The target was a YCII-related domain-containing protein from Pseudomonadota, and the sequence used may represent a single domain of it.

Target sequence: MFLVDMNFVDLEKITPELTEQHKCYLAKQYEANTLMFGGRKVPRTGGILISMHDNEQQIKEVLASDPFVQSGAVTYTITEFVPVMASRDYAHLLA

Starting sequence of the 90-residue minibinder: SPLRGIARRIQNRVRSKISDEVLRVLARAQDRIVRIVEEANDDPDEDDFEEMLEIAEDAYEELEERGASAEEIETVRKALRILIYLIFAF

Structure prediction before any mutation:
């Protein structure tokens, strides 16, 4: 499982048009289950995305199609983790 | 606050393109927008988004009343839309 930590780095790129393209991109990924869930950071410096991809190359390919990544509006880091404990409603996510 | 830091970066980017008077109008509008986010515990909703757009429109009207150039008003419009849309990105 992968945690993607996105940060805003080029604010001039954050136009209404690019932001809508990015939101449309995310919606497609959630619908296709290529991303599991995500949201806005507190404080609002960027976003967090969670993925169940099998390897880091797959998540990098998905992220390369994000309009925010392509434009350079955001940069990101990736942390791989293994889910080892979960609540009853999320126990099916355990490896 | 990192969101106030973002607002300041936007101000610094446009400072050379606008008068100090126009910059103060921008800064007040940004402060009002940021306070909406803070009061919503960083989870503003659709009504908050509409309020932020209204704050921006009020700023454009104030700039027109003060005789700001069309170029200065467009600079402020772009600056405020970056902040508002960034808040609702992700």
């Amino acid at each position: 499982m992968f945690l993607v930590d996105m940060n805003f780095v080029d604010l001039e790129k954050i136009t209404p048009e690019l932001t809508e393209q990015h939101k449309c991109y995310l919606a497609k990924q959630y619908e296709a289950n290529t991303l599991m869930f995500g949201g806005r950071k507190v404080p609002r410096t960027g976003g967090i995305l969670i993925s169940m991809h099998d390897n880091e190359q797959q998540i990098k390919e998905v992220l390369a199609s994000d309009p925010f990544v392509q434009s350079g509006a955001v940069t990101y880091t990736i942390t791989e983790f293994v889910p080892v404990m979960a609540s009853r409603d999320y126990a099916h996510l355990l490896a | 606050s990192p969101l106030r830091g973002i607002a300041r970066r936007i101000q610094n980017r446009v400072r050379s393109k606008i008068s100090d008077e126009v910059l103060r109008v921008l800064a007040r509008a940004q402060d009002r927008i940021v306070r909406i986010v803070e009061e919503a515990n960083d989870d503003p909703d659709e009504d908050d988004f509409e309020e932020m757009l209204e704050i921006a429109e009020d700023a454009y009207e104030e700039l027109e009343e003060r005789g700001a150039s069309a170029e200065e008003i467009e600079t402020v419009r772009k600056a405020l839309r970056i902040l508002i849309y960034l808040i609702f990105a992700f």

The site on the target combined strand residues (Met6, Phe8, Gly39, Arg40, Gly46 and Gly47) with helical residues including Leu11, Glu12, Pro16, Thr19, His22 and Phe68. Loops supplied Val9, Ile14 and the stretch from Val42 to Thr45. The starting binder met this surface with helices 1 and 4, the loop around its Asp42, and its C-terminal tail.

All structures and outcomes described here were predicted by a model, not measured in a laboratory. Each round compared a variant with the template, meaning the best design up to that point.

## Round 1

Leu86→Phe, in helix 4, was predicted to impair binding. The leucine had rested against target Phe8 and Ile14, whereas the variant could not be placed reliably, leaving the cause unclear. The starting design remained the template.

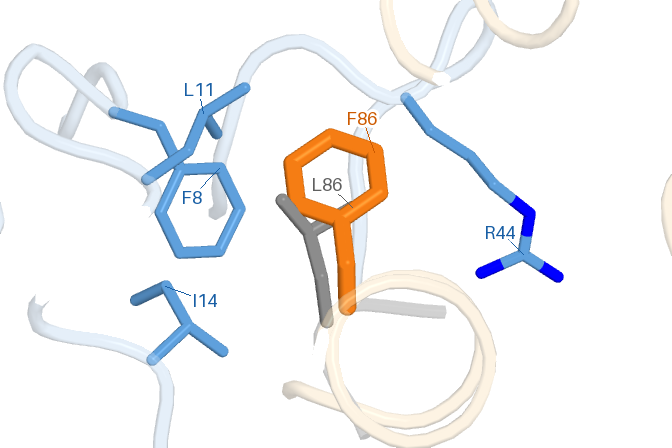
Leu86→Phe beside target Phe8, Leu11, Ile14 and Arg44, with the old side chain in gray, the new one in orange and target residues in blue. Only one of the repeated predictions is pictured each time, with dashes for its possible hydrogen bonds; the description keeps to bonds found in a majority of the models.

## Round 2

Asp43→Glu/Ile82→His/Phe90→Ile greatly underperformed in silico and was dropped. Binder Asp43 had only grazed the target, but Ile82 had covered target Leu11 and Ile14, and the terminal Phe90 had filled a pocket lined by target Met6, Phe8, His22, Arg40, Gly46, Gly47 and Phe68. No dependable complex emerged. Losing the ring was a plausible cause, although no swap was isolated.

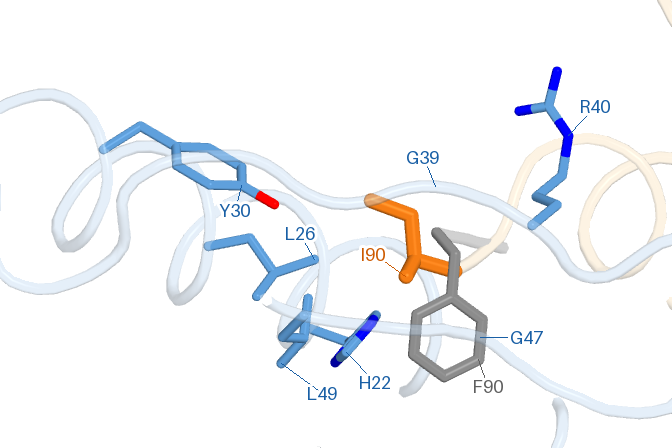
Phe90→Ile with target His22, Leu26, Tyr30 and Arg40.

## Round 3

With Arg81→Asp, in helix 4, predicted affinity increased greatly. Both side chains lay against target Pro16. Elsewhere, binder Asp42 gained a backbone hydrogen bond to target Arg40 and a salt bridge to target Arg44 while leaving target Val42, and binder Arg9 drew back from target Leu11. A more negative binder may have better suited this arginine-bearing site. The variant became the template.

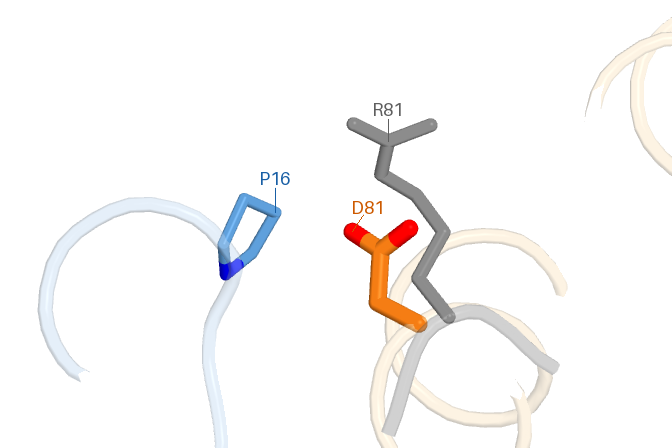
Arg81→Asp next to target Pro16.

## Round 4

Ile82→Val/Phe88→Ile/Phe90→His was predicted to be very harmful and was not kept. Binder Val82 still reached target Leu11, and position 88 remained peripheral, but His90 retained only target Arg40 from the pocket. This suggested that a smaller, polar ring replaced phenylalanine poorly, though the other swaps may have contributed.

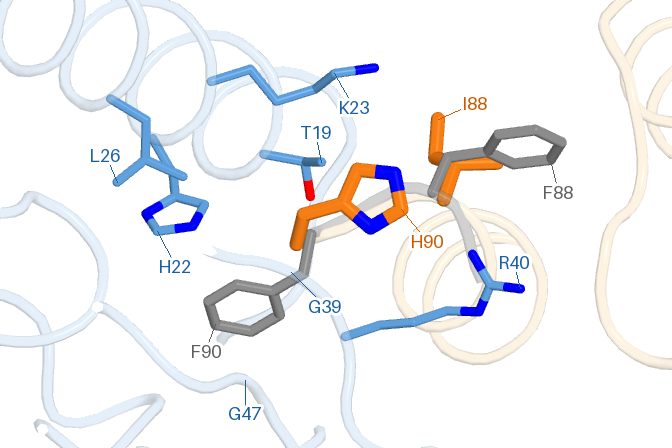
Phe88→Ile/Phe90→His with target Thr19, His22, Lys23 and Arg40.

## Round 5

Tyr85→Glu, in helix 4, sharply decreased predicted affinity and was rejected. The tyrosine had spanned target Pro16 and Thr19, while glutamate reached only Pro16. The binder loop also lost its salt bridges to target Arg40 and Arg44, despite added packing elsewhere. A carboxylate probably could not cover this patch as the broad ring had.

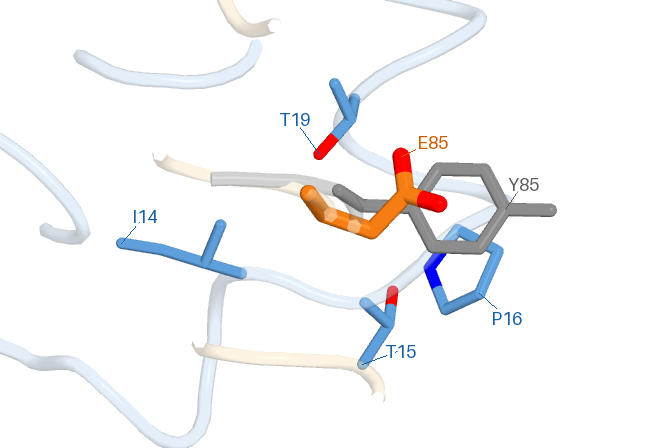
Tyr85→Glu with target Ile14, Thr15, Pro16 and Thr19.

## Round 6

Tyr85→Leu underperformed the template by a wide margin in silico and was discarded. The variant had no trustworthy placement, so its contacts were unknown. Hydrophobic character alone apparently could not replace the ring over target Pro16 and Thr19.

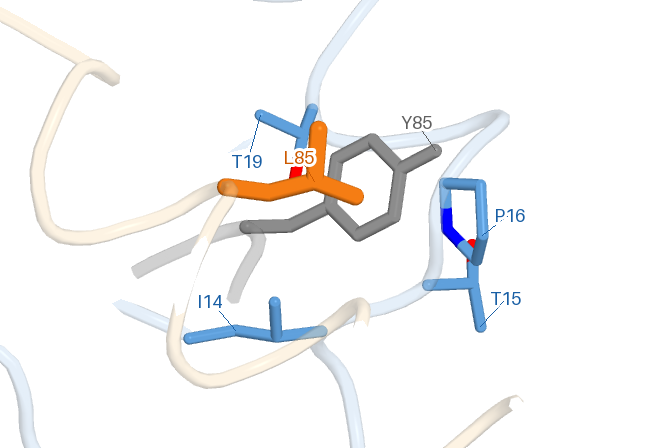
Tyr85→Leu with target Ile14, Thr15, Pro16 and Thr19.

## Round 7

Arg9→Val, in helix 1, was predicted to be harmless but offered no gain, so the template stood. Both residues merely brushed target Leu11, consistent with a position that contributed little in this template.

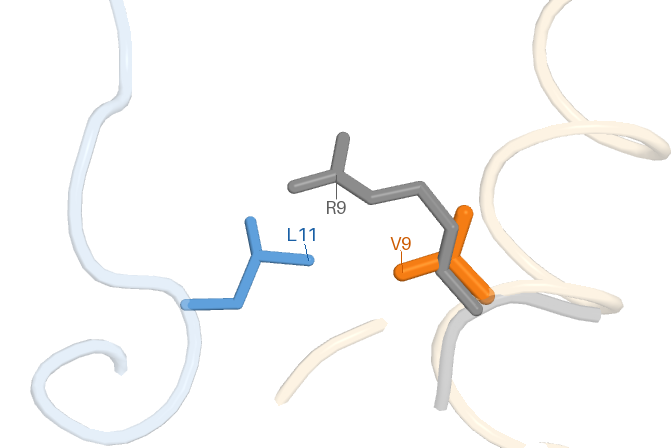
Arg9→Val near target Leu11.

## Round 8

Pro2→Gly/Tyr85→Ala/Leu86→Ile was predicted to impair binding and was set aside. In helix 1, glycine gave up most of the proline's contact with target Pro43. Binder Ala85 met target Ile14 instead of Pro16 and Thr19, and binder Ile86 kept target Ile14 but lost Phe8. Any of these packing losses could have mattered.

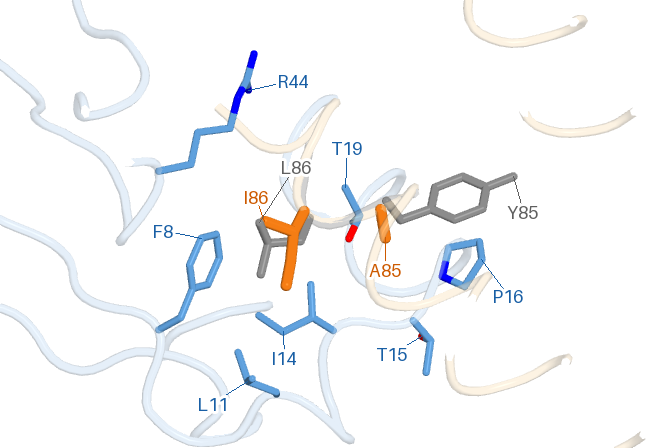
Tyr85→Ala/Leu86→Ile with target Phe8, Ile14, Pro16 and Thr19.

## Round 9

Phe90→Gln caused a large decrease in predicted affinity and was not retained. Glutamine shifted toward target Leu26, Tyr30, Gly38 and Gly39, hydrogen bonding to Tyr30 and the Gly38 backbone, while its own backbone bonded to target His22. Binder Asp42 also lost the polar contacts acquired in round 3. This single swap implied that new hydrogen bonds could not repay the loss of a buried aromatic ring.

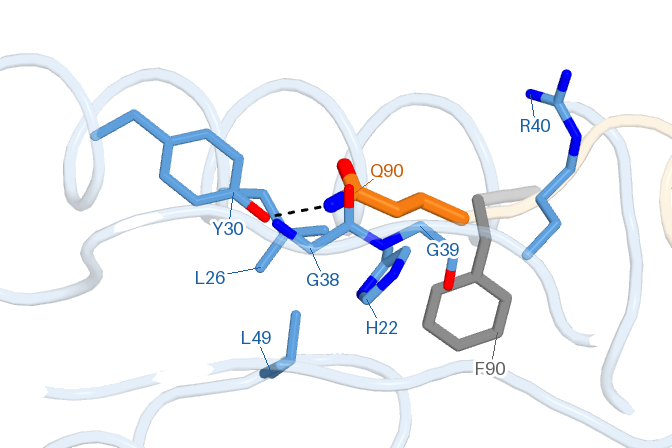
Phe90→Gln with target His22, Leu26, Tyr30, Gly38 and Gly39.

## Round 10

Ile82→Asn, in helix 4, left predicted affinity about the same, and the template was unchanged. Isoleucine had leaned on target Leu11, whereas asparagine hydrogen bonded to the backbone of target Leu11 and Ile14 and lay against Glu12. With backbone groups within reach, polar bonds seemed able to stand in for nonpolar contact.

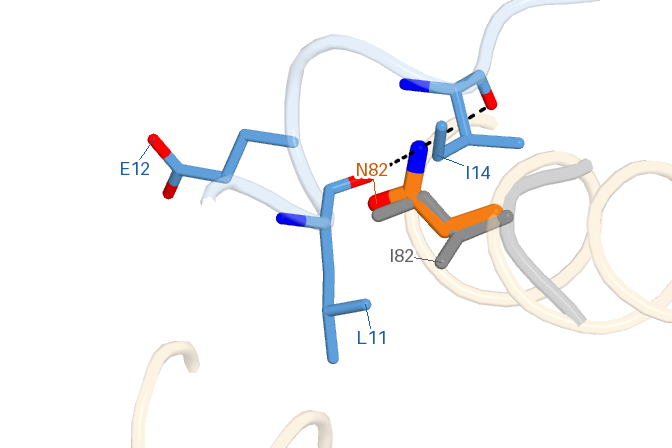
Ile82→Asn with target Leu11, Glu12 and Ile14.

## Round 11

Arg9→Gly/Tyr85→Gln/Phe90→Met was predicted to impair binding severely and was dropped. No reliable arrangement of the complex was found. Removing the rings from both the target's Pro16 patch and its pocket was a likely cause, although glycine could also have destabilized helix 1.

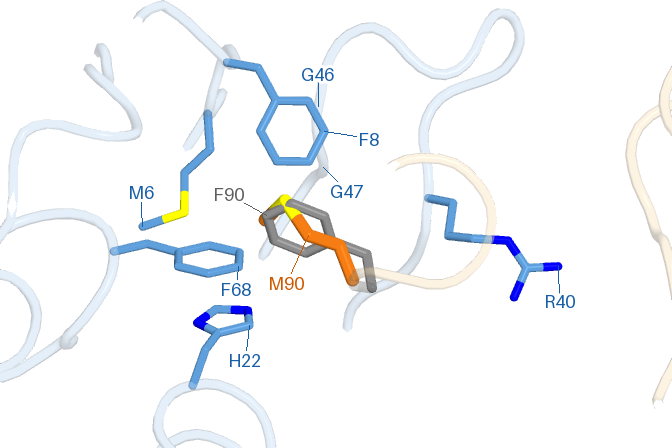
Phe90→Met with target Met6, Phe8, His22 and Phe68.

## Round 12

Arg13→Leu, in helix 1, outperformed the template in silico and was carried forward. The arginine had formed a salt bridge with target Glu12 in the starting design but hardly reached it in the current template. Leucine settled against Glu12, and binder Arg9 regained target Leu11. A compact, helix-favoring side chain may have fitted this edge more closely.

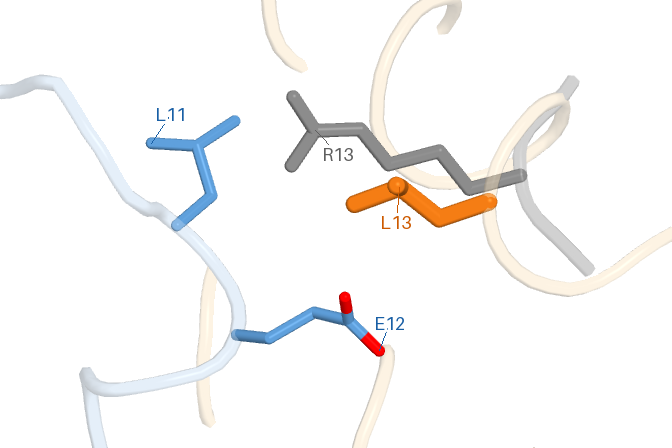
Arg13→Leu with target Leu11 and Glu12.

## Round 13

Tyr85→Leu, repeated on the new template, was predicted to be harmful, so tyrosine stayed. This time leucine contacted target Ile14, Thr15, Pro16 and Thr19, and the backbone of binder Phe88 bonded to target Lys23 and Arg40. However, binder Asp81 left target Pro16, and binder Asp42 lost polar links to target Arg40 and Arg44. Touching more residues apparently did not compensate for the ring.

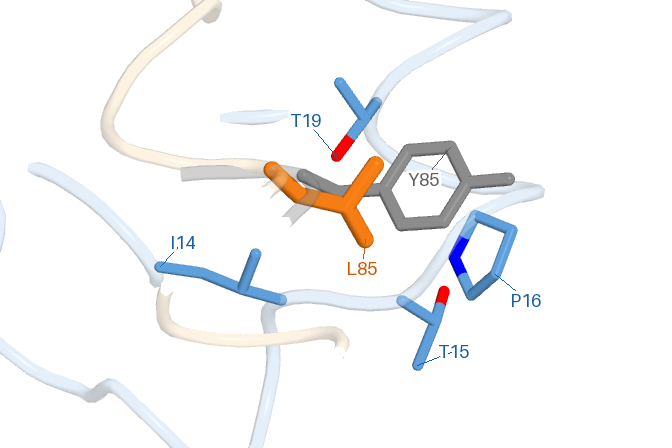
Tyr85→Leu beside target Ile14, Thr15, Pro16 and Thr19.

## Round 14

With Leu13→His, predicted affinity decreased, and leucine was retained. Histidine stayed against target Glu12 and added a hydrogen bond to it, but binder Arg9 lost its packing with target Leu11. The new bond probably brought little, since water competes for exposed polar groups.

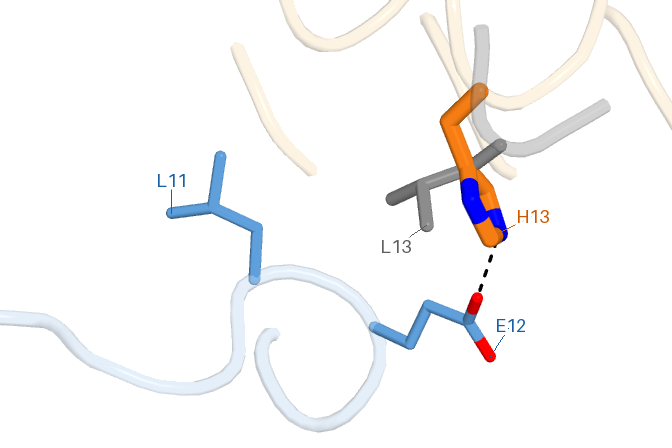
Leu13→His with target Leu11 and Glu12.

## Round 15

Leu86→Phe, repeated on the current template, was neutral in silico and was not adopted. The ring kept target Phe8 and Ile14 and also reached Leu11 and Arg44. The contrast with round 1 suggested that tolerance for extra bulk here depended on the rest of the binder.

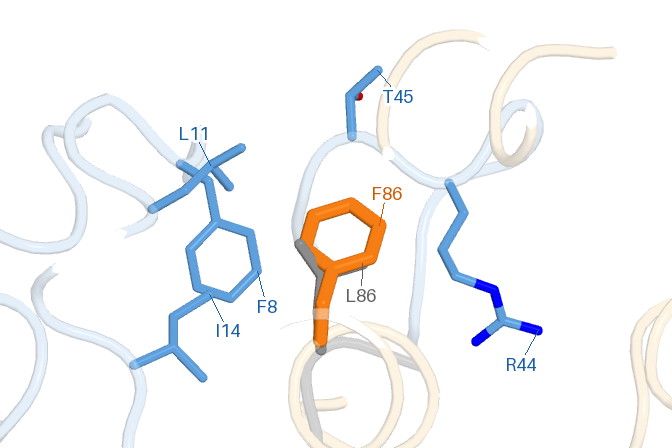
Leu86→Phe with target Phe8, Leu11, Ile14, Arg44 and Thr45.

## Round 16

Arg32→Lys/Asp43→Arg/Pro44→Thr was predicted to improve binding, and the variant became the template. Binder position 32, in helix 2, had no persistent target contact before or after. In the binder loop, Arg43 gave up the aspartate's salt bridge to target Arg40, and Thr44, like the proline, only skimmed the target.

Elsewhere, binder Ile6 gained contact with target Leu11, binder Arg9 bonded to the backbone of target Val9, and binder Asp42 met target Val42 while losing its bond to Arg40. Binder Phe90 lost target Phe68. The benefit may have come from a subtle repositioning of the binder, but no single swap could be credited.

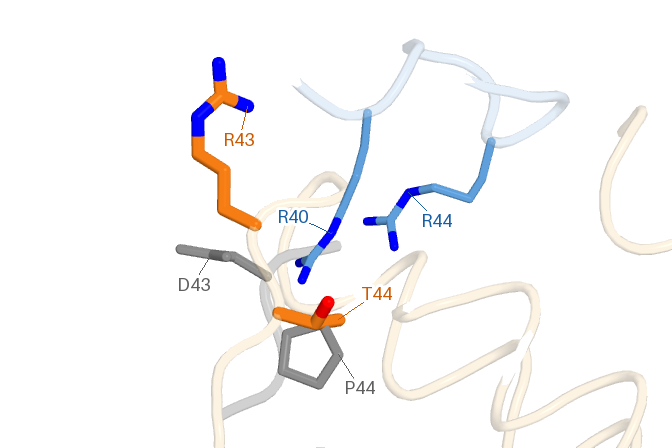
Asp43→Arg/Pro44→Thr with target Arg40 and Arg44.

## Round 17

Thr44→Trp/Tyr85→Met/Phe90→Tyr heavily underperformed in silico and was rejected. The binder's placement was too uncertain to interpret. A hydroxyl in the pocket by target Met6 and Phe8, the missing ring at binder position 85, or added bulk in the loop could each have been responsible.

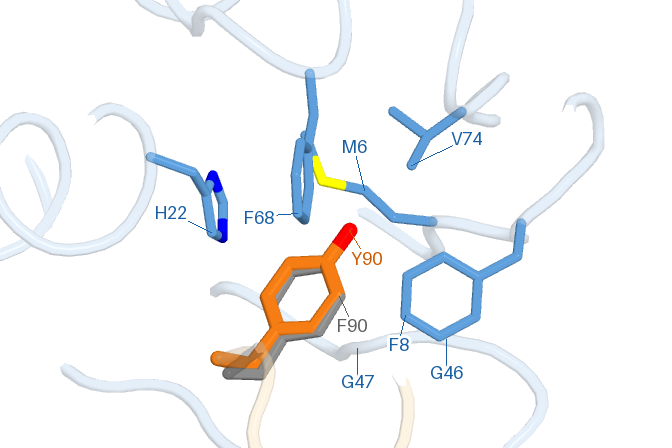
Phe90→Tyr with target Met6, Phe8, His22, Phe68 and Val74.

## Round 18

Pro2→Gly/Ile82→Gln/Leu86→Ile decreased predicted affinity steeply and was not kept. Binder Gly2 lost the proline's packing against target Pro43 and Thr45, Gln82 only grazed target Leu11, Glu12 and Ile14, and binder Ile6 left target Leu11. Binder Ile86 kept target Phe8 and Ile14 and added Leu11. The lost contacts thus pointed toward positions 2 and 82, without isolating either.

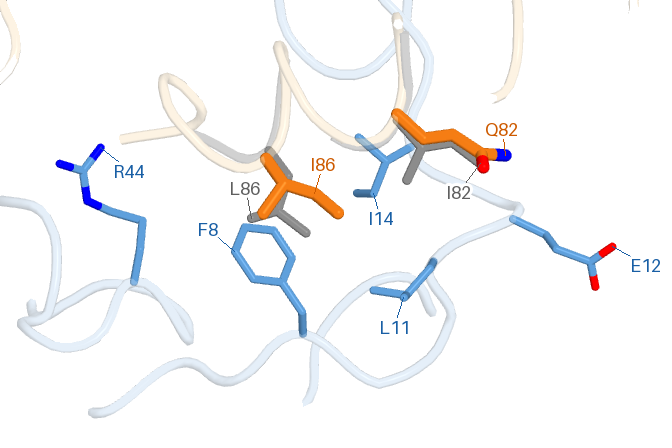
Ile82→Gln/Leu86→Ile with target Phe8, Leu11, Glu12 and Ile14.

## Round 19

Asp42→Gly, in the binder loop, was predicted to be harmless, and the template stayed as it was. Glycine lost the contact with target Val42 and the salt bridge to target Arg44 but preserved the backbone hydrogen bond to Arg44. Gains between binder Phe88 and target Lys23 and Arg40, and between binder Phe90 and target Phe68, may have offset the losses.

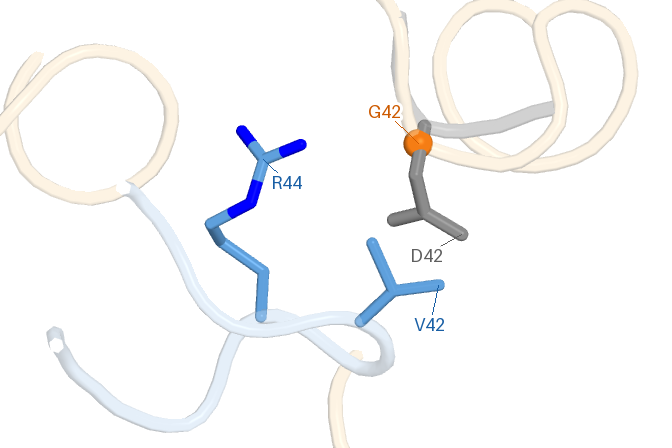
Asp42→Gly with target Val42 and Arg44.

## The final design and the target's preferences

The best design overall came from round 16 and carried Arg13→Leu/Arg32→Lys/Asp43→Arg/Pro44→Thr/Arg81→Asp. It far outperformed the starting design in silico, and its interface was predicted with confidence.

Final sequence: SPLRGIARRIQNLVRSKISDEVLRVLARAQDKIVRIVEEANDRTDEDDFEEMLEIAEDAYEELEERGASAEEIETVRKALDILIYLIFAF

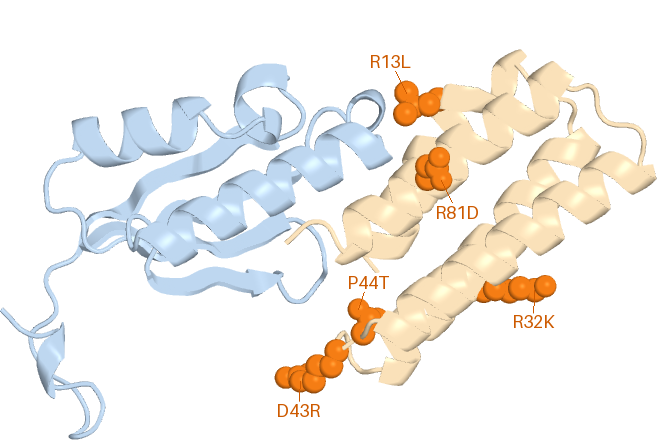
The whole final complex, with the target in pale blue, the binder in pale orange and side chains that differ from the start as orange spheres.

The predictions favored a binder anchored by aromatic side chains: Phe90 in the pocket around target Met6, Phe8 and His22, and Tyr85 across target Pro16 and Thr19. Every variant that replaced either fared worse, including single swaps to glutamine at 90 and to glutamate or leucine at 85. Between these anchors, leucine at binder position 86 suited target Phe8 and Ile14, with phenylalanine at best equivalent. Position 82 accepted either isoleucine for packing or asparagine for bonding to the target backbone.

Around this core, the predictions preferred aspartate to arginine at binder position 81, and leucine to arginine or histidine at 13. Binder Lys32, Arg43 and Thr44 were favored only as a set, while positions 9 and 42 tolerated valine and glycine, respectively. Glycine in place of binder Pro2 appeared only in unfavorable combinations. Above all, the predictions argued against giving up either aromatic anchor, even in exchange for new hydrogen bonds or a wider spread of contacts.